User: The target is an IS200-like transposase domain protein from Bacteroidota. Its site is a mostly helical surface of aromatic and charged side chains, and the binder is a 64-residue minibinder.

Target: MKDYRQNMEAQKFYHVFNRGINSEQIFKCESNYFFFMRRCKEILPESMHVFAYCLMPTHFHLLVKIKENTKPAESFRRLFTSYSKAINNQERRHGGLFEKPFRRLHVDSESYLRQVVLYIHRNPIHHGIKKKPEDWEFSSFSDILNNKPAFENIFDTVDWFENRDNFFYCHKQEIMHYHDIDIE

Starting binder: MNLFGIYSKTEETKERLYKEFAKLQEKYLKINKKKVDGDKLDEDDKEFLDFHAEMSEIFAELLQ

Backbone model:
Amino acid sequence: MKDYRQNMEAQKFYHVFNRGINSEQIFKCESNYFFFMRRCKEILPESMHVFAYCLMPTHFHLLVKIKENTKPAESFRRLFTSYSKAINNQERRHGGLFEKPFRRLHVDSESYLRQVVLYIHRNPIHHGIKKKPEDWEFSSFSDILNNKPAFENIFDTVDWFENRDNFFYCHKQEIMHYHDIDIE
Amino acid sequence: MNLFGIYSKTEETKERLYKEFAKLQEKYLKINKKKVDGDKLDEDDKEFLDFHAEMSEIFAELLQ
């Protein structure tokens, strides 16, 4: 059984996941995606480098590397609290928006890193809301395709696939081996 | 340039975004009426005003 509540150690990579309580949508309308990303850009770089992301209606995925001498769990708590307060105000609702605790798993090899990147970018396909990764606006795949990264390190992932052509080739392949990615 | 690097929106998308912004404006006007009437703003009102300011910037970018 994997420990989804791992302590996030400096200089290590983590696959981070959270979702709405009772499968509730965390993004209630289109502008909420932009608001959440703005909060991510303001808060997360204090403690981590973001390499990949996908924002789905009911959940999100991140691939991050933790910076030295930081409190990454505290950064996530600030993010979730800030976003939840705004959405609760918007929707006239009370209580938590996100499940607790958020899930994170250490990603400890290059092969695993590539699998997580593919999984994150193809999450809309996995959940059946889009047919191709380029059809989903709210992911770092879109950032790479359009050469407009939300975070400084998003383009670093292209090198993990050798080059841009191979990066896109790998994302087009049918993926049948998510056996080791069970964070959802 | 928006937060995701996407410039143009279709007319359908802009219409949806205008409807979203209109809902925010309704709540903003209620809070602004509290200020005009001399009522004190509570913490929820202050948090909404911060949110509204941020969303106004986002909508300005998206609806260009």
């Amino acid at each position: 059984m994997k420990d989804y509540r791992q302590n996030m150690e400096a200089q290590k990579f983590y696959h981070v996941f959270n979702r709405g309580i009772n499968s509730e949508q965390i993004f209630k309308c289109e502008s909420n995606y932009f608001f959440f990303m703005r909060r991510c850009k303001e808060i997360l770089p204090e403690s981590m480098h973001v390499f990949a992301y996908c924002l789905m209606p009911t959940h999100f995925h991140l691939l991050v590397k933790i910076k030295e001498n930081t409190k990454p769990a505290e950064s996530f708590r600030r993010l979730f609290t800030s976003y939840s307060k705004a959405i609760n105000n918007q929707e006239r609702r009370h209580g938590g928006l996100f499940e607790k605790p958020f899930r994170r798993l250490h990603v400890d090899s290059e092969s695993y890193l590539r699998q997580v990147v593919l999984y994150i970018h193809r999450n809309p396909i996995h959940h059946g809301i889009k047919k191709k990764p380029e059809d989903w606006e709210f992911s770092s795949f879109s950032d790479i395709l359009n050469n407009k990264p939300a975070f400084e390190n998003i383009f670093d992932t292209v090198d993990w696939f050798e080059n841009r052509d191979n990066f896109f080739y790998c994302h087009k392949q049918e993926i049948m081996h998510y056996h080791d990615i069970d964070i959802e | 340039m928006n937060l995701f690097g996407i410039y143009s929106k279709t007319e359908e998308t802009k219409e949806r975004l205008y409807k979203e912004f209109a809902k925010l404006q309704e709540k903003y006007l209620k809070i602004n009426k509290k200020k005009v009437d001399g009522d004190k703003l509570d913490e929820d009102d202050k948090e909404f005003l911060d949110f509204h300011a941020e969303m106004s910037e986002i909508f300005a970018e998206l609806l260009q």

What kind of evidence is there?

Advisor: Structures and binding effects alike are computed from modelled interfaces, not measured. Each round changes the binder and compares it with the template, the best design so far.

User: Round one makes Phe4→Met and Glu57→Leu. Binder Phe4 rests on target Met37, and Glu57 pairs with target Arg38. What happens?

Advisor: The pair is predicted to be strongly deleterious, and no reliable pose emerges. Losing either the ring or the salt bridge could be responsible.

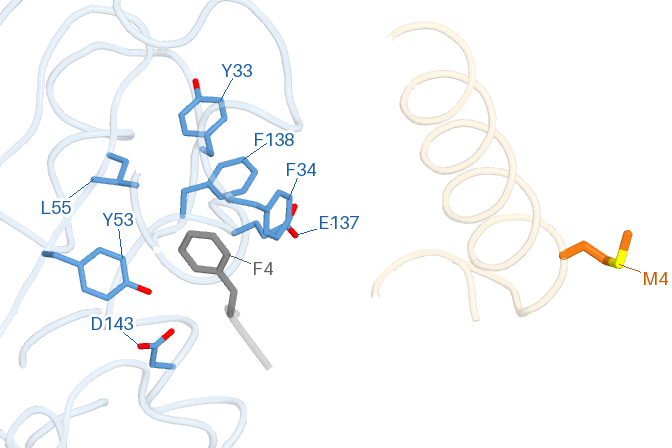
Phe4→Met overlaid on the template pose near target Tyr33, Phe34 and Phe138, with the old side chain gray, the new orange and the target blue. Dashes in these pictures mark polar contacts in a single prediction; the text follows the consensus of the predictions, so the two can differ.

User: What about Tyr7→Pro and Leu62→Thr? Tyr7 has no stable partner, while Leu62 lies against target Phe34.

Advisor: This is a poorer predicted binder, with an uncertain placement. Proline may constrain the loop, or threonine may cover Phe34 less well.

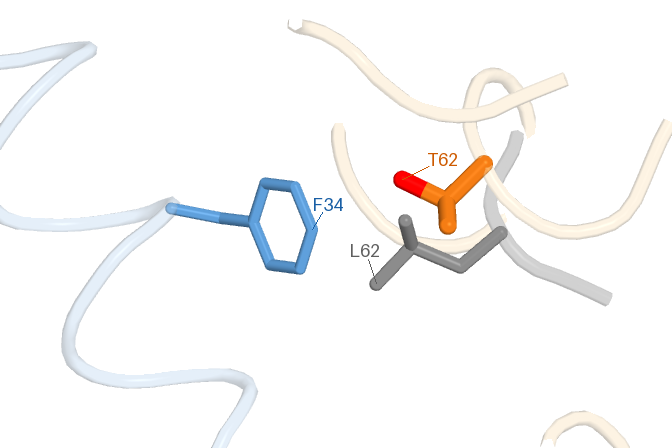
Leu62→Thr beside target Phe34.

User: And Tyr7→Gln with Glu43→Lys, where neither old residue holds a contact?

Advisor: They are predicted to be neutral, so the template stays. Neither new side chain engages the target.

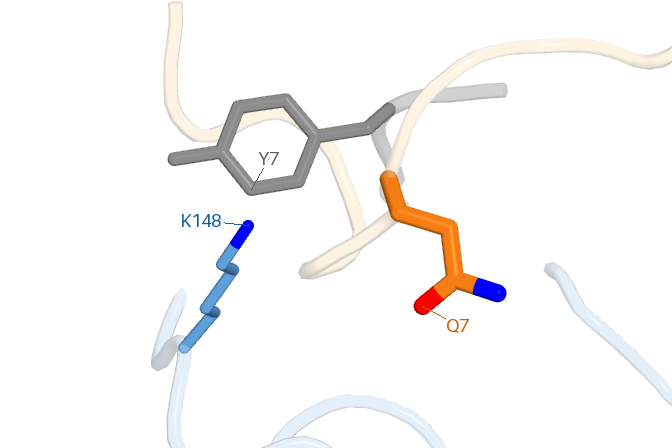
Tyr7→Gln beside target Lys148.

User: Asn2→Tyr and Ile31→Val also replace residues without lasting contacts. How do they fare?

Advisor: They are predicted to be beneficial and enter the template. Tyr2 packs against target Lys148 and makes a backbone hydrogen bond with target Lys41, perhaps anchoring the binder's opening loop. Val31 makes no steady contact, though an indirect contribution is possible.

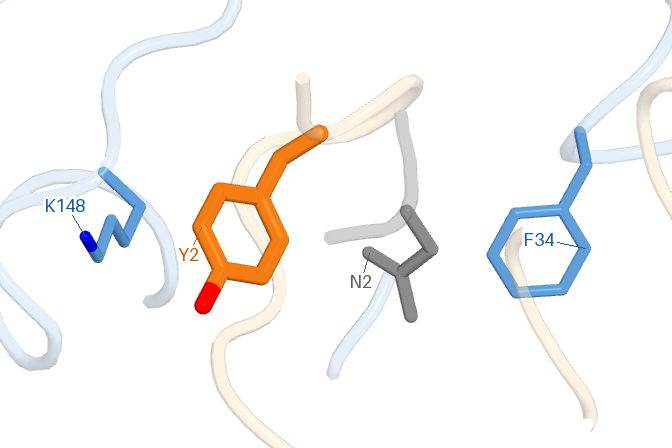
Asn2→Tyr with target Phe34 and Lys148.

User: Next come Ile6→Met, Glu20→Asp, Glu26→Lys and Phe59→Tyr. On the target, Ile6 touches Phe34, Glu20 sits against Cys29 and hydrogen-bonds to Glu30 and Ser31, and Phe59 touches Ser31. Glu26 is free.

Advisor: The set is predicted to be damaging. Met6 trades Phe34 for target Glu137, Asp20 keeps fewer hydrogen bonds, Tyr59 adds one to Ser31, and Lys26 stays free. Uncovering Phe34 may matter, but no single cause is isolated.

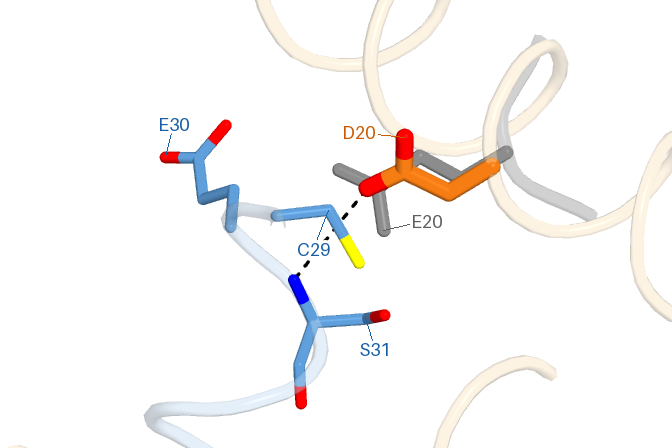
Glu20→Asp with target Cys29, Glu30 and Ser31.

User: Suppose Glu20→Asp comes with Ile58→Leu instead. Ile58 packs against target Phe34, Phe35 and Arg38.

Advisor: That gives a better predicted binder, the new template. Asp20 hydrogen-bonds to target Ser31 and the backbone of Glu30 and Ser31, without Glu20's close approach to Glu30's negative charge. Leu58 keeps both rings, and binder Asp45 gains a salt bridge with target Arg92. Reduced repulsion may help, although the previous round shows that Asp20 guarantees nothing.

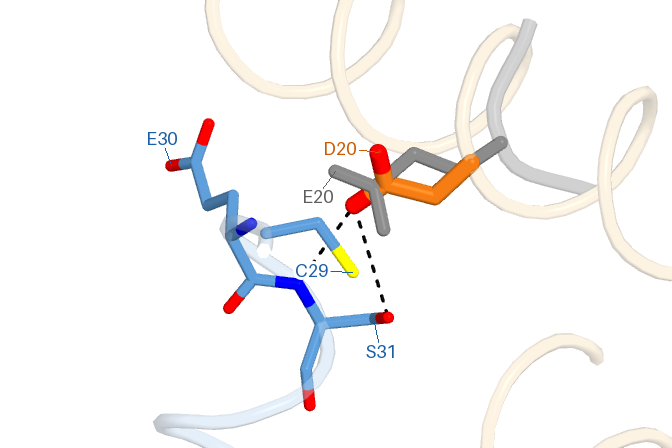
Glu20→Asp beside target Cys29, Glu30 and Ser31.

User: How about Leu3→Phe and Glu47→His? Here Leu3 only grazes target Lys41 and Pro149, and Glu47 brushes target Lys85 and Asn89.

Advisor: The prediction is deleterious. Phe3 finds no stable partner, and His47 just skims Asn89. Such faint contacts do little to explain the decline.

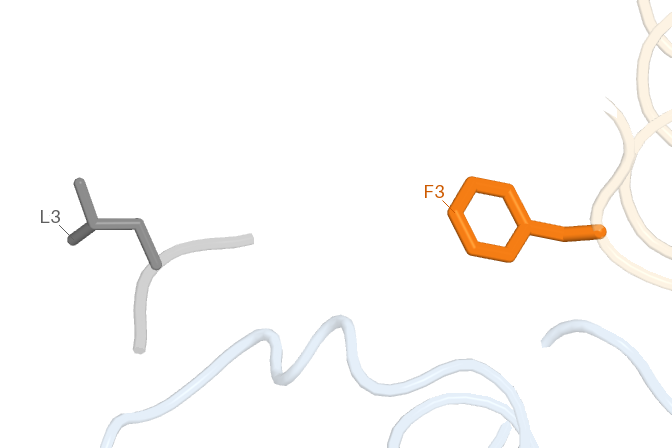
Leu3→Phe, with the old binder overlaid on the new pose and no target residue near enough to draw.

User: Then Thr10→Ser, Thr13→Leu, Arg16→Lys and Glu47→Asp? Thr10 is free, Thr13 grazes target Glu30 and Glu137, Arg16 pairs with Glu30, and Glu47 still brushes Lys85 and Asn89.

Advisor: Together they are predicted to be advantageous, and all carry forward. Leu13 packs against target Glu30 and Phe34, Lys16 preserves the salt bridge, and Ser10 and Asp47 add no contacts. Leucine's larger nonpolar surface beside Phe34 is a plausible reason, though it is not tested alone.

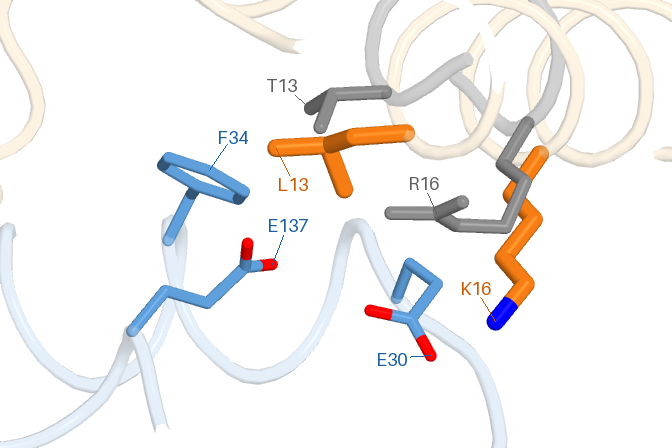
Thr13→Leu and Arg16→Lys with target Glu30, Phe34 and Glu137.

User: Consider Leu3→Tyr, Tyr7→Glu, Glu57→Ala and Leu58→Ile. On the target, Leu3 now packs against Phe34, Met37, Arg38 and Lys41, Tyr7 touches Lys148, Glu57 pairs with Arg38, and Leu58 meets Phe34, Phe35 and Arg38.

Advisor: This is a much poorer predicted binder. Glu7 gains a salt bridge with Lys148, but Tyr3 loses Lys41, Ile58 loses Phe34, and Ala57 touches nothing. The binder's Asp45 also parts from target Arg92. These losses seem to outweigh the new ion pair.

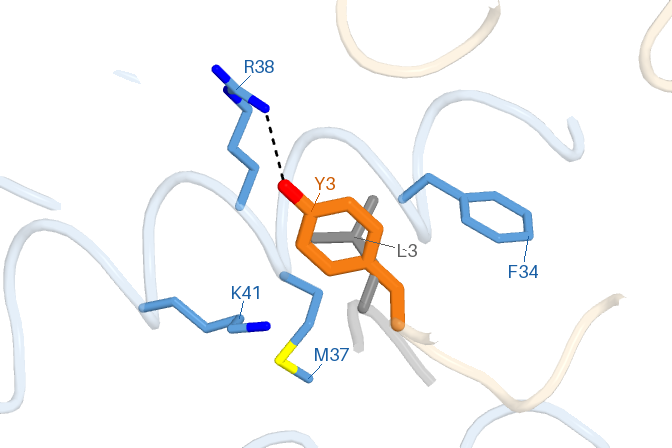
Leu3→Tyr with target Phe34, Met37, Arg38 and Lys41.

User: What of Gly5→Ser, Leu13→Glu and Asp47→Glu? Gly5's backbone hydrogen-bonds to target Asp143 and Asn146, Leu13 covers Glu30 and Phe34, and Asp47 hardly reaches the target.

Advisor: They are predicted to be severely damaging. Ser5 and Glu13 lose their contacts, while Glu47 stays marginal. Binder Phe4 also leaves target Met37, and Lys16 loses its salt bridge. Glycine may permit a backbone shape that serine resists, and Glu13 may be repelled by target Glu30.

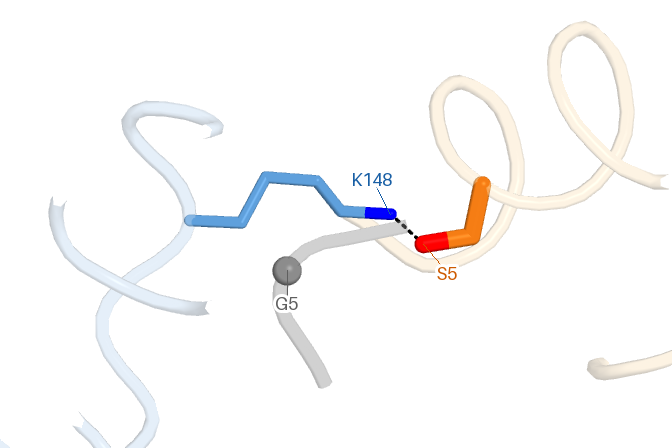
Gly5→Ser near target Lys148, with the old binder overlaid on the new pose.

User: And Leu3→Lys, Glu54→Phe and Glu57→Ala? Leu3 and Glu57 sit as before. Glu54 lies on target Phe35 and pairs with Arg39, near Glu42.

Advisor: The predicted effect is strongly deleterious, with no trustworthy pose. Removing two acids and adding a lysine probably suits this arginine-bearing face poorly.

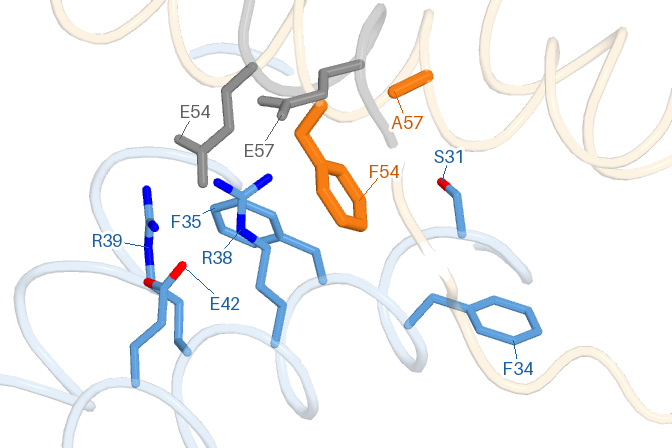
Glu54→Phe and Glu57→Ala with target Phe35, Arg38, Arg39 and Glu42.

User: Now take Asp20→Gln and Phe51→Tyr. Asp20 hydrogen-bonds around target Ser31, and Phe51 packs against target Phe35, Ala86, Asn89 and Gln90.

Advisor: The result is a far poorer predicted binder. Gln20 still hydrogen-bonds to Glu30 and Ser31, and Tyr51 bonds to Gln90 but loses Phe35 and Asn89. The hydroxyl may displace the ring, or neutral glutamine may suit the start of the target helix less than an acid does.

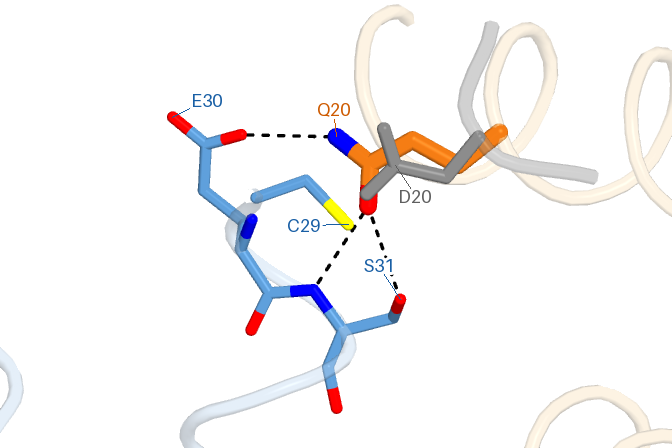
Asp20→Gln with target Cys29, Glu30 and Ser31.

User: What about Leu3→Gln, Leu17→Gln and Glu61→Gln? Leu3 sits by target Phe34 and Met37, Leu17 covers target Glu30, Ser31 and Phe34, and Glu61 pairs with Arg38.

Advisor: They are predicted to be highly damaging, and the binder's position becomes uncertain. Glutamine offers neither leucine's nonpolar surface nor glutamate's charge, so any of the three could contribute.

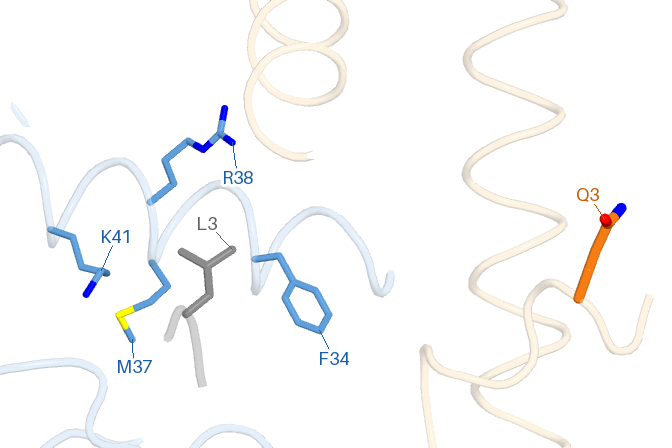
Leu3→Gln overlaid on the template pose beside target Phe34, Met37, Arg38 and Lys41.

User: And Ser8→Glu, Lys27→Ile and Phe48→Tyr? Ser8 is free, Lys27 hydrogen-bonds to target Gln90's backbone, and Phe48 skims target Asn89 and Arg92.

Advisor: These are predicted to be beneficial and join the template. Ile27 packs against Arg92, Tyr48 settles on Asn89, and Glu8 stays free. Binder Leu24 and Asp44 also engage Gln90 and Arg92, respectively, although Phe51 loses target Phe35 and Leu58 loses Phe34. Closer packing, with one less positive charge near Arg92, may explain the gain.

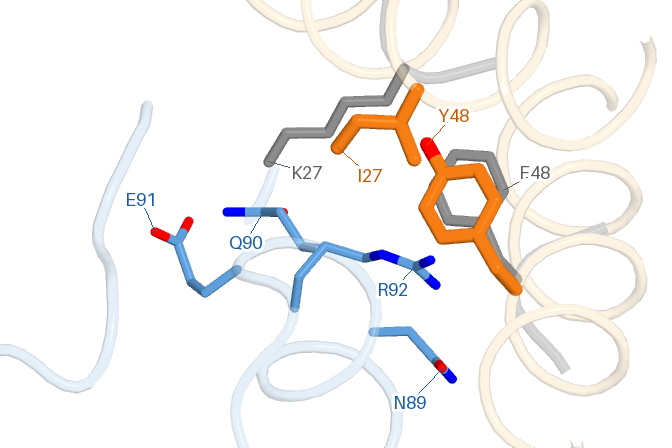
Lys27→Ile and Phe48→Tyr with target Asn89, Gln90 and Arg92.

User: How do Phe4→Leu, Leu13→Phe, Met55→Trp and Phe59→Trp fare? Phe4 now nestles among target Tyr33, Phe34, Met37, Tyr53, Leu55 and Phe138. Leu13 touches target Glu30 and Phe34, Met55 touches Phe35, and Phe59 touches Ser31.

Advisor: They make a much poorer predicted binder. Leu4 no longer reaches target Leu55. Phe13 keeps its partners and Trp55 adds Ser31, but Trp59 loses contact, and binder Leu17 leaves Glu30 and Ser31. The pocket may be underfilled while larger rings crowd the helices.

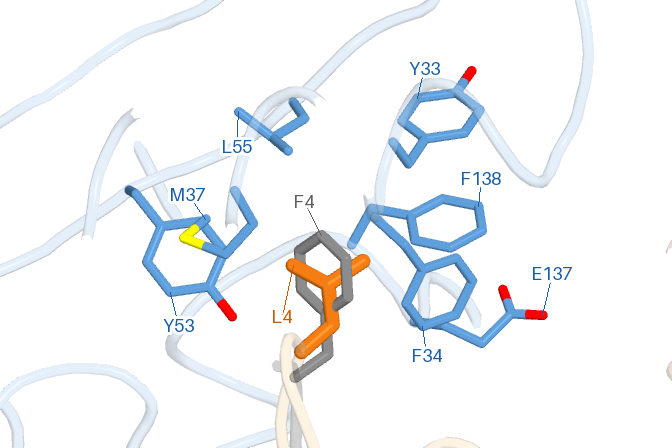
Phe4→Leu among target Tyr33, Phe34, Met37, Tyr53, Leu55 and Phe138.

User: Which design is best overall?

Advisor: The template from round fourteen, a far better predicted binder than the start, with a confidently modelled interface.

Final binder: MYLFGIYEKSEELKEKLYKDFAKLQEIYLKVNKKKVDGDKLDEDDKDYLDFHAEMSELFAELLQ

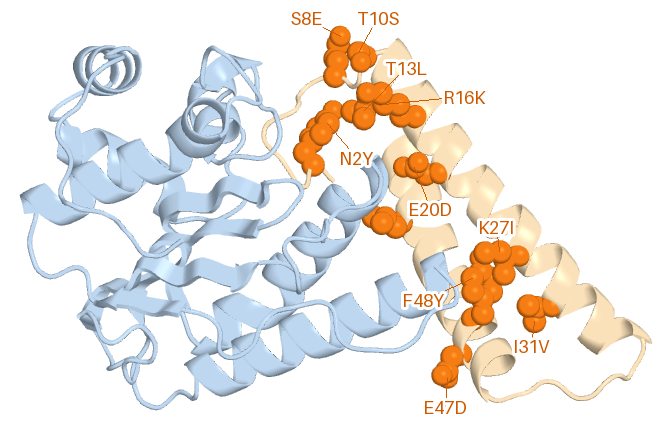
The final complex, with the target pale blue, the binder pale orange and side chains that differ from the start as orange spheres.

User: What does this target want from a binder?

Advisor: The predictions favor Phe4 in the aromatic pocket, Gly5 beside it, and leucines at binder positions 3, 13, 17 and 62 around target Phe34. Leu58 covers target Phe35, while Ile27, Tyr48 and Phe51 pack along the target stretch from Ala86 to Arg92.

They also favor a short acid at binder position 20 by target Ser31, a positive residue at 16 for target Glu30, and acids at 45, 54, 57 and 61 near the target's arginines. They disfavor removing those acids, making the leucines polar or crowding the interface with larger rings. Because every round combines changes, each single-position preference remains an inference.